Researcher: The target is a TPR repeat protein from Bacillales, or possibly one domain of it: MRWQTTDVDTYQQSKAYVDTILVPLVPVSLDDEMRSKVAMGEYISLITMEMEKQFRGRLLQLPPLMYPSTESEESIGERLSIWVDEFRTHEVKHVIWLTSDPRLKKLEDVAPGLLLWIPHLPVEHLDPNYRTKTIRDQMQQLLPVVMDEWRKEDGLV

The starting design is an 82-residue minibinder: STEERDRLSLSFLQNVLTDVAQMIIAAKKRDDDGDDDDKEEIKRLYKVLEAIVDIIAEILPYFDDDIAKELADFVKDVLKRL

This is the structural model for those sequences.
């Protein structure tokens, strides 16, 4: 399910099956790091779209949670907890956070839900066929981790 | 586990480095024909490789130490072949 008005009725009728929320995490910088952060966000957007496409029957994609590049990983972790508490009030069973920000890798073991860290690739410089292969290969790496989360589930009751 | 996820990322990055290196090697073989388009492709592919290596250098401190060493050694080996 996408964050679009055309999917809202389907989501509301399918809450028993659409039990997983996907939230992209994107850093924002307006200084000399702006280009690298914009490129990272573009890569995360492509992977997020592919995850929604592959898991359409079970997953609701939300808009990105943006944060300043100067925000501490501790502060970001606290905001993730606030969001999980909100989602729990709506019978959401799984929350997946998707990021390429290296600082957030420290949150993999402590964040609520499943934090997926993936390496950023410079897809803007890749030819179209290799870009497509790269996204598919990244998805193949993510699939077993997501499936393990869904198998171990008796989680956010 | 974090180590299991780091190994998945290692495998993914090794495959990408290998693919780009093979693209460079193939472009160099074609350049023996003296085509200026092949020289520009080689320059473009080296810029892609440089961008990937820079990203790897940024992320290495956040990996398990043994896995970070494996990735760094792999980058060195790829660069030696070129």

Where does it sit?

Modeller: Its first two helices cover the target's Trp117 strand and the loop from Pro119 to Asp127, flanked by helical residues such as Pro102, Lys105, Tyr130 and Gln141. Any residue numbered above 100 is the target's. All structures and binding outcomes here are computed, not measured.

Researcher: True or false: L13H+I55V would boost affinity.

Modeller: False; predicted affinity drops sharply. In the binder's first helix, His13 touches Pro119 as leucine did. In the second, Val55 keeps His120 but loses Leu121. A shorter side chain and a more polar one probably both suit this nonpolar patch less, though their effects can't be separated.

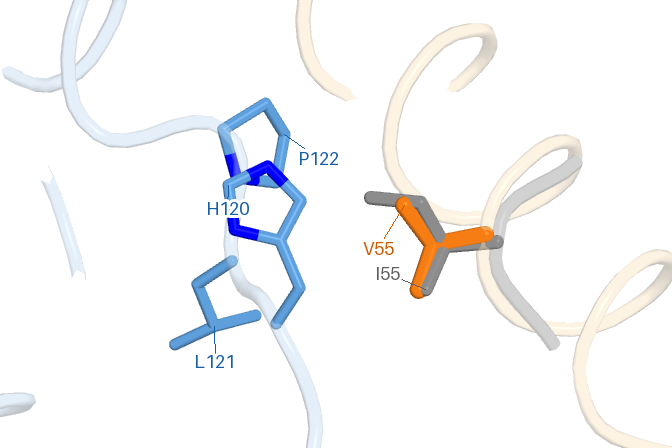
I55V beside target His120, Leu121 and Pro122, with the old side chain gray, the new one orange and target residues blue. Each close-up shows one of several predicted models, with close polar atoms joined by dashes; the text goes by what most predictions agree on, which may be fewer bonds.

Researcher: In which direction does I52H+I55L push binding?

Modeller: Downward, in the prediction. The binder's His52 still meets Pro122, and Leu55 still meets His120 and Leu121. Elsewhere, its Glu58 and Ile59 leave Pro102, and Asp19 loses its hydrogen bond to Tyr130. The new shapes may seat the helices less well.

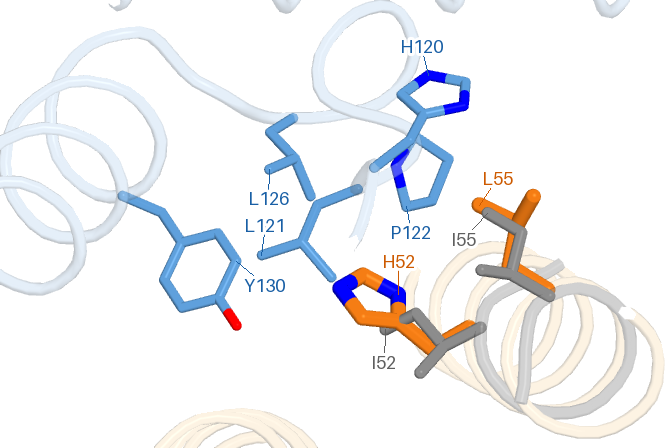
I52H+I55L with target His120, Leu121, Pro122, Leu126 and Tyr130.

Researcher: Is the S9N variant likely to gain or lose affinity?

Modeller: Likely neither; computed affinity holds. The binder's Ser9 rested against Pro119, whereas asparagine lies against Trp117 and hydrogen-bonds to its backbone. That looks like an even trade, and the starting design remains the baseline.

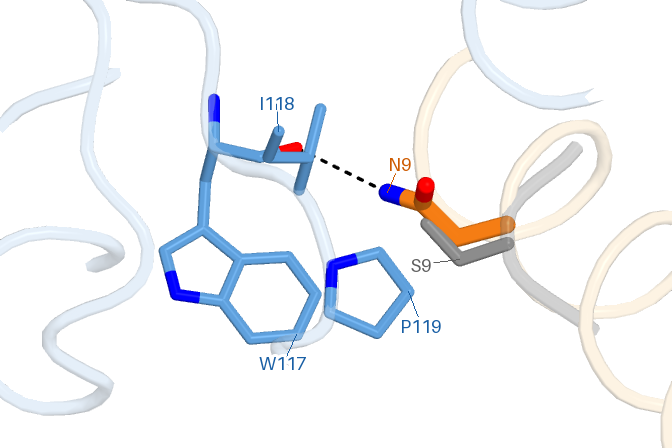
S9N with target Trp117, Ile118 and Pro119.

Researcher: Does F63D undermine what the baseline does well?

Modeller: Yes, predicted binding weakens. Phe63, in the binder's loop after the second helix, lay against Lys105 and Trp117. Aspartate finds no lasting partner, even with that lysine on offer, which suggests the ring's nonpolar surface is what counts.

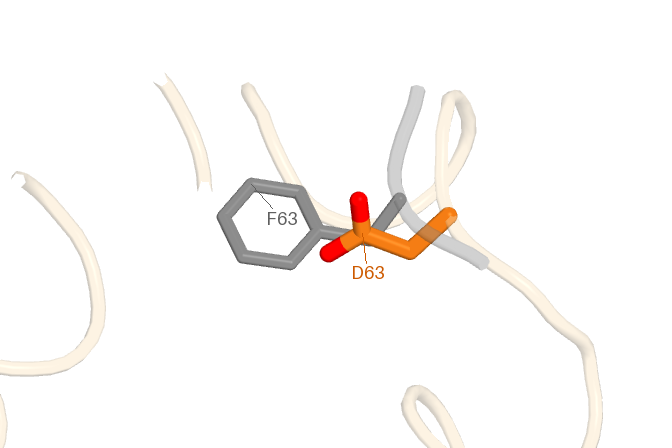
F63D, with the old binder laid onto the new pose and no target residue close enough to draw.

Researcher: Does binding rise after R5E?

Modeller: Yes, it is predicted to rise. Arg5, early in the binder's first helix, hydrogen-bonded to the Leu115 backbone. Glutamate gives that up and sits near the like-charged Glu108, so the local contacts don't explain the gain. The binder's Ile55 does now reach Pro122, which may help. This variant becomes the baseline.

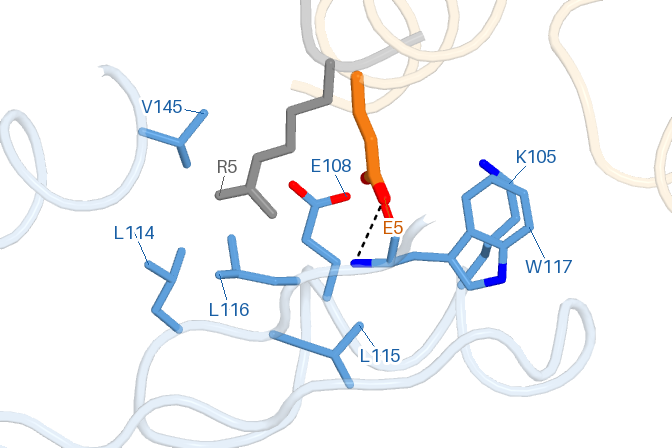
R5E with target Lys105, Glu108, Leu115 and Trp117.

Researcher: True or false: E58L+I59M would improve affinity.

Modeller: False; modelled affinity falls a long way. In the binder's second helix, Glu58 only grazed the target's Ser36, and leucine only grazes Pro102. Met59 keeps isoleucine's partners, Pro102 and Trp117. However, the binder's Ser9 loses Pro119 and its Ile55 loses Leu121, so the pair may disturb the central packing.

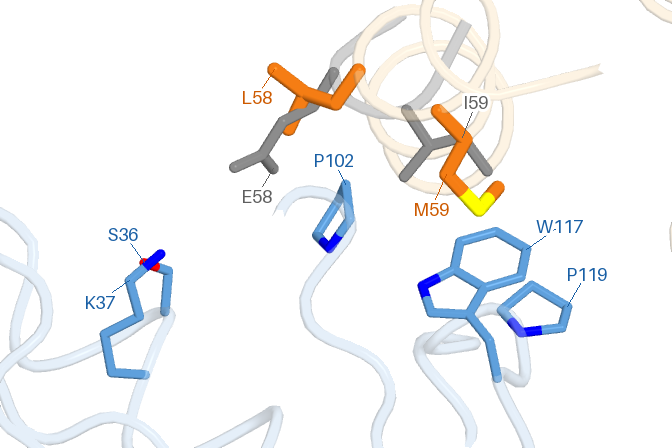
E58L+I59M with target Ser36, Lys37, Pro102, Trp117 and Pro119.

Researcher: Which way does F12Y+Y62W move binding?

Modeller: Steeply downward, by prediction. The binder's Phe12 nestled among Pro119, Leu121, Asp137 and Gln138, and its Tyr62 lay on Pro102, Arg103 and Lys105. The variant has no reliable placement, so its contacts can't be read. Either enlarged ring might be a poor fit.

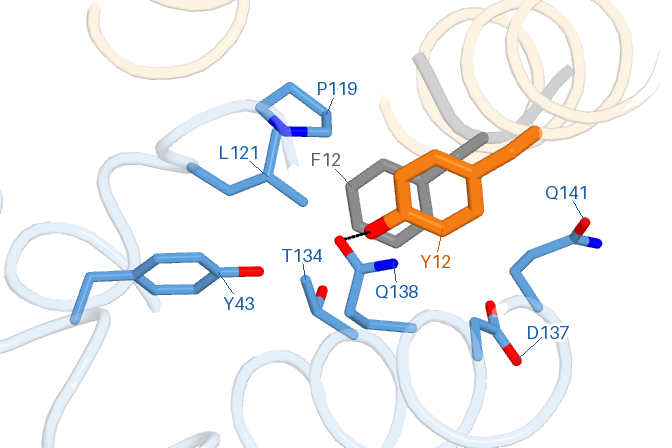
F12Y with target Pro119, Leu121, Asp137, Gln138 and Gln141.

Researcher: Should we expect R44Q+Y62L to gain or lose affinity?

Modeller: Expect a large loss. Arg44, in the binder's second helix, hydrogen-bonded to the His125 backbone and, in this baseline, formed a salt bridge with Asp127. Neutral glutamine keeps neither. The binder's Leu62 retains Pro102 and Lys105 but trades Arg103 for Trp117. Either substitution could be responsible.

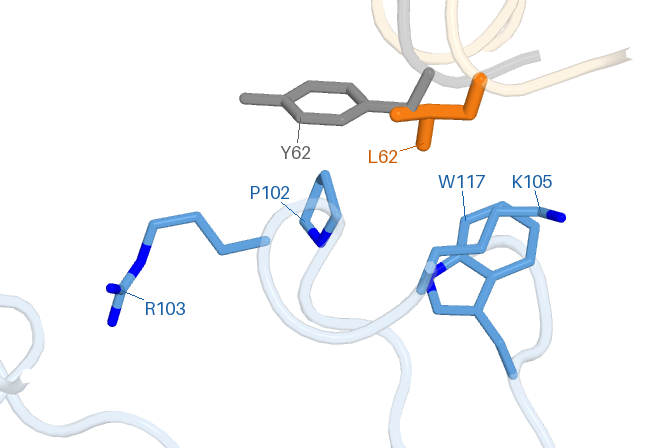
Y62L with target Pro102, Arg103, Lys105 and Trp117.

Researcher: Does F63N undercut the baseline?

Modeller: Yes, severely, in the model. The binder's Phe63 covered Trp117, and asparagine makes no stable contact. Its first helix also loosens around Pro119 and Leu121. Since both aspartate and asparagine fare poorly here, the likely problem is losing the large nonpolar ring, whatever the charge.

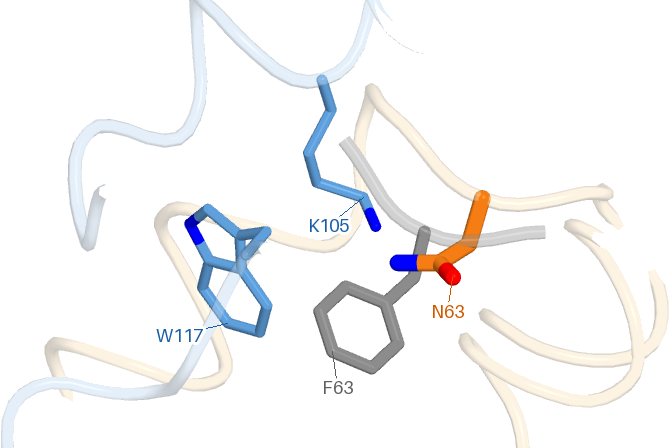
F63N with target Lys105 and Trp117.

Researcher: Determine whether binding rises after F12R.

Modeller: No, predicted binding falls steeply. The binder's Arg12 abandons phenylalanine's pocket by Pro119 and Leu121, instead touching Gln141 and hydrogen-bonding to the Trp117 backbone. The whole pose shifts, and the binder's Asp19 loses its hydrogen bond to Tyr130. Phe12 appears to be an anchor that a flexible, charged chain can't replace.

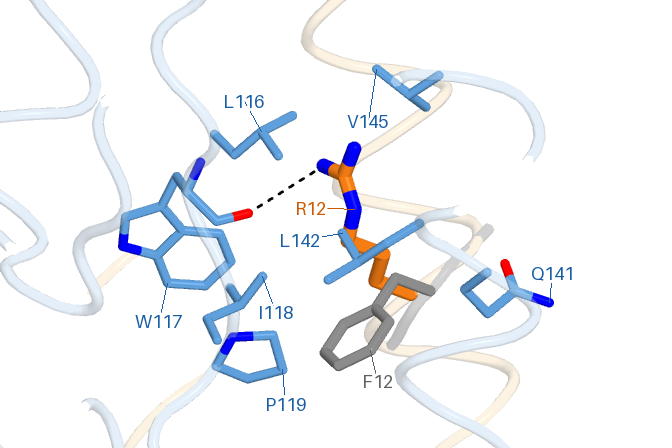
F12R, with the old binder laid onto the new pose, near target Trp117, Pro119 and Gln141.

Researcher: True or false: E50R would raise affinity.

Modeller: False; predicted affinity stays level. Position 50 is in the binder's second helix, but neither glutamate nor arginine holds a contact with the target there. That is probably why reversing the charge matters so little.

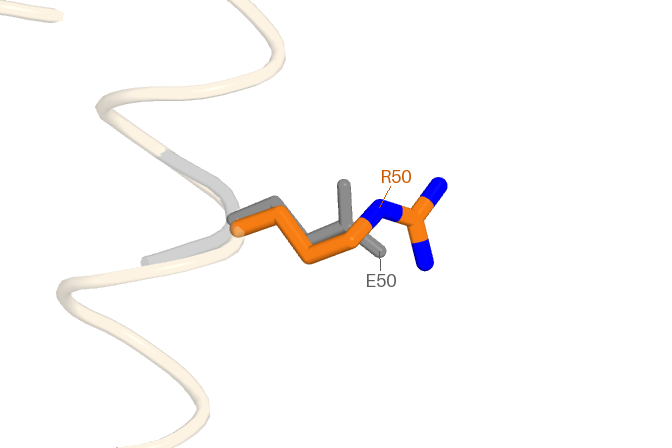
E50R, with no target residue close enough to draw.

Researcher: In which direction does R44L push binding?

Modeller: Far downward, as computed. The binder's Leu44 touches His125 but can supply neither arginine's hydrogen bond to that backbone nor its salt bridge to Asp127. The binder's Ile55 also slips off Leu121 and Pro122. Together with the glutamine variant, this suggests that a long, positive side chain helps secure this end of the loop.

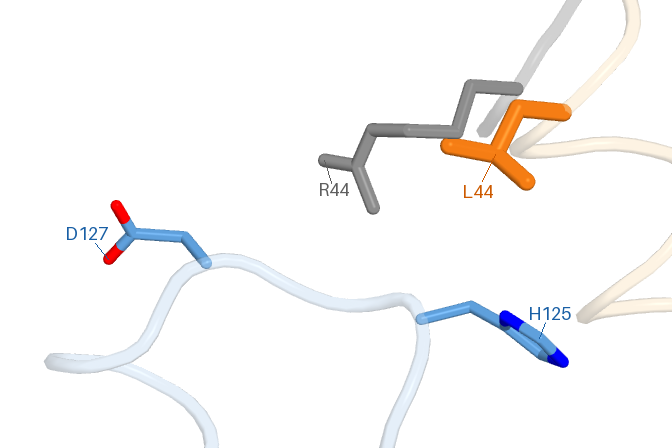
R44L with target His125 and Asp127.

Researcher: Is L8R+E58D likely to gain or lose affinity?

Modeller: Likely neither; the prediction is about the same. In the binder's first helix, position 8 swaps a backbone hydrogen bond with Gln141 for packing against Val145. Its Asp58 has no lasting contact, where glutamate had hardly any. The binder's Glu5 gains a salt bridge to Lys105 while Ile55 loses Leu121, so the changes may cancel.

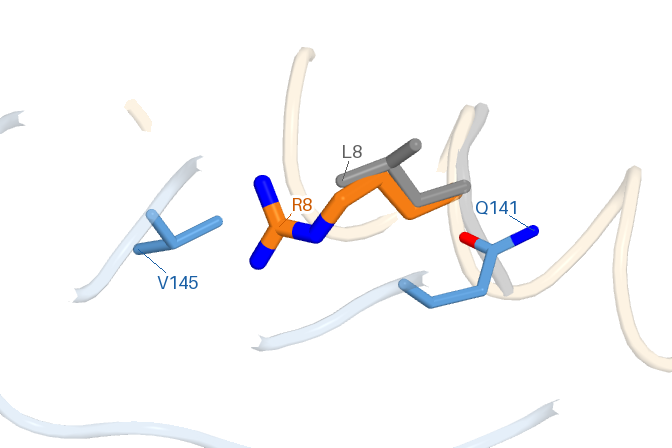
L8R with target Gln141 and Val145.

Researcher: Does T2W undermine the baseline?

Modeller: No, it keeps pace in predicted binding. At the tip of the binder's first helix, threonine just brushed Glu108, and tryptophan just brushes Lys105 and Glu108. A big ring presumably adds little unless it has somewhere to settle.

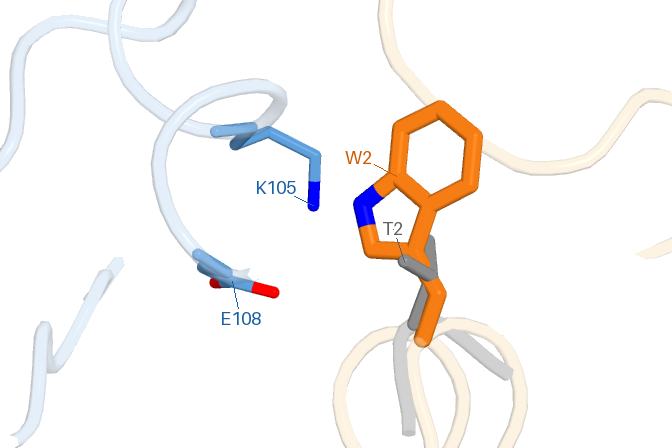
T2W with target Lys105 and Glu108.

Researcher: Does binding rise after S9A+V48L?

Modeller: Yes, modelled binding rises. The binder's Ala9 keeps serine's contact with Pro119 and adds Trp117. In its second helix, Val48 touched only His125, while the longer leucine also reaches Pro122 and Leu126. Both extend nonpolar packing, and both residues favor helices, though neither can be credited alone. The pair joins R5E in the baseline.

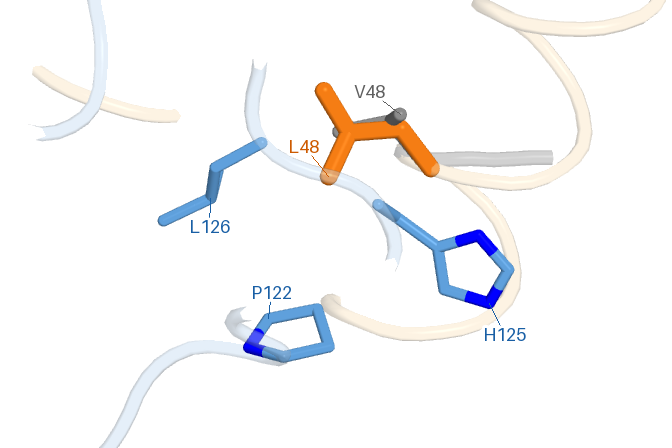
V48L with target Pro122, His125 and Leu126.

Researcher: True or false: I55N would boost affinity.

Modeller: False; predicted affinity goes down. The binder's Ile55 spanned His120, Leu121 and Pro122. Asparagine exchanges that for a hydrogen bond to the His120 backbone, and the binder's Leu48 and Ile52 lose Pro122. The bond apparently doesn't repay the lost packing.

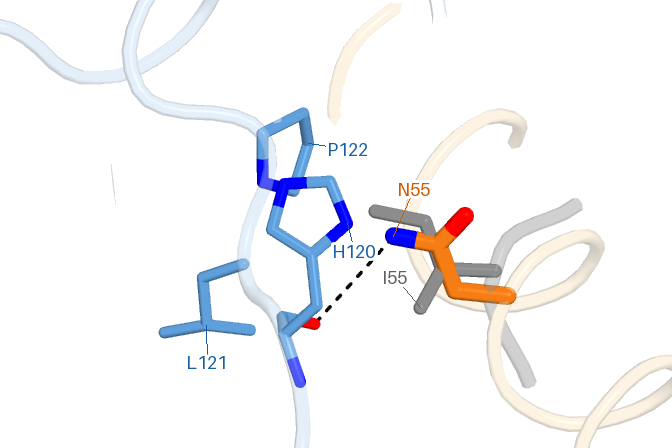
I55N with target His120, Leu121 and Pro122.

Researcher: Which design comes out best overall?

Modeller: The one carrying R5E+S9A+V48L, which has a confidently modelled interface and is predicted to bind better than the start: STEEEDRLALSFLQNVLTDVAQMIIAAKKRDDDGDDDDKEEIKRLYKLLEAIVDIIAEILPYFDDDIAKELADFVKDVLKRL

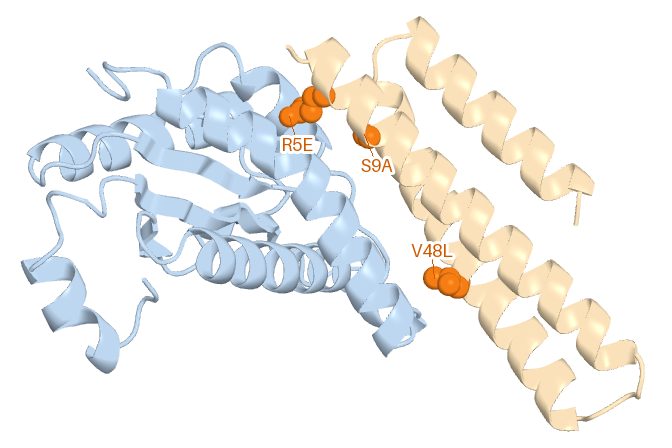
The final complex, with the target pale blue, the binder pale orange and side chains that differ from the start as orange spheres.

Researcher: What does this target want from a binder?

Modeller: The predictions favor close nonpolar packing from Trp117 to Leu126. On the binder, that means Phe12 against Pro119 and Leu121, Ile55 across His120 to Pro122, and Phe63 on Trp117, with small Ala9 and longer Leu48 favored as a pair. Its Leu13, Ile52, Ile59 and Tyr62 also line the interface, though they were only changed alongside other positions.

Around the edge, the predictions favor glutamate over arginine at binder position 5, where the final model shows a salt bridge to Lys105 and a hydrogen bond to the Trp117 backbone. The binder's Asp19 pairs with Tyr130 and Lys133. They also favor keeping its Arg44, although that residue's earlier bonds to His125 and Asp127 don't appear in the final model.

Binder positions 2 and 50 seem tolerant but offer little. What the predictions argue against is removing the charge at 44, or putting polar or charged side chains at 12, 55 or 63, even where one gains a hydrogen bond.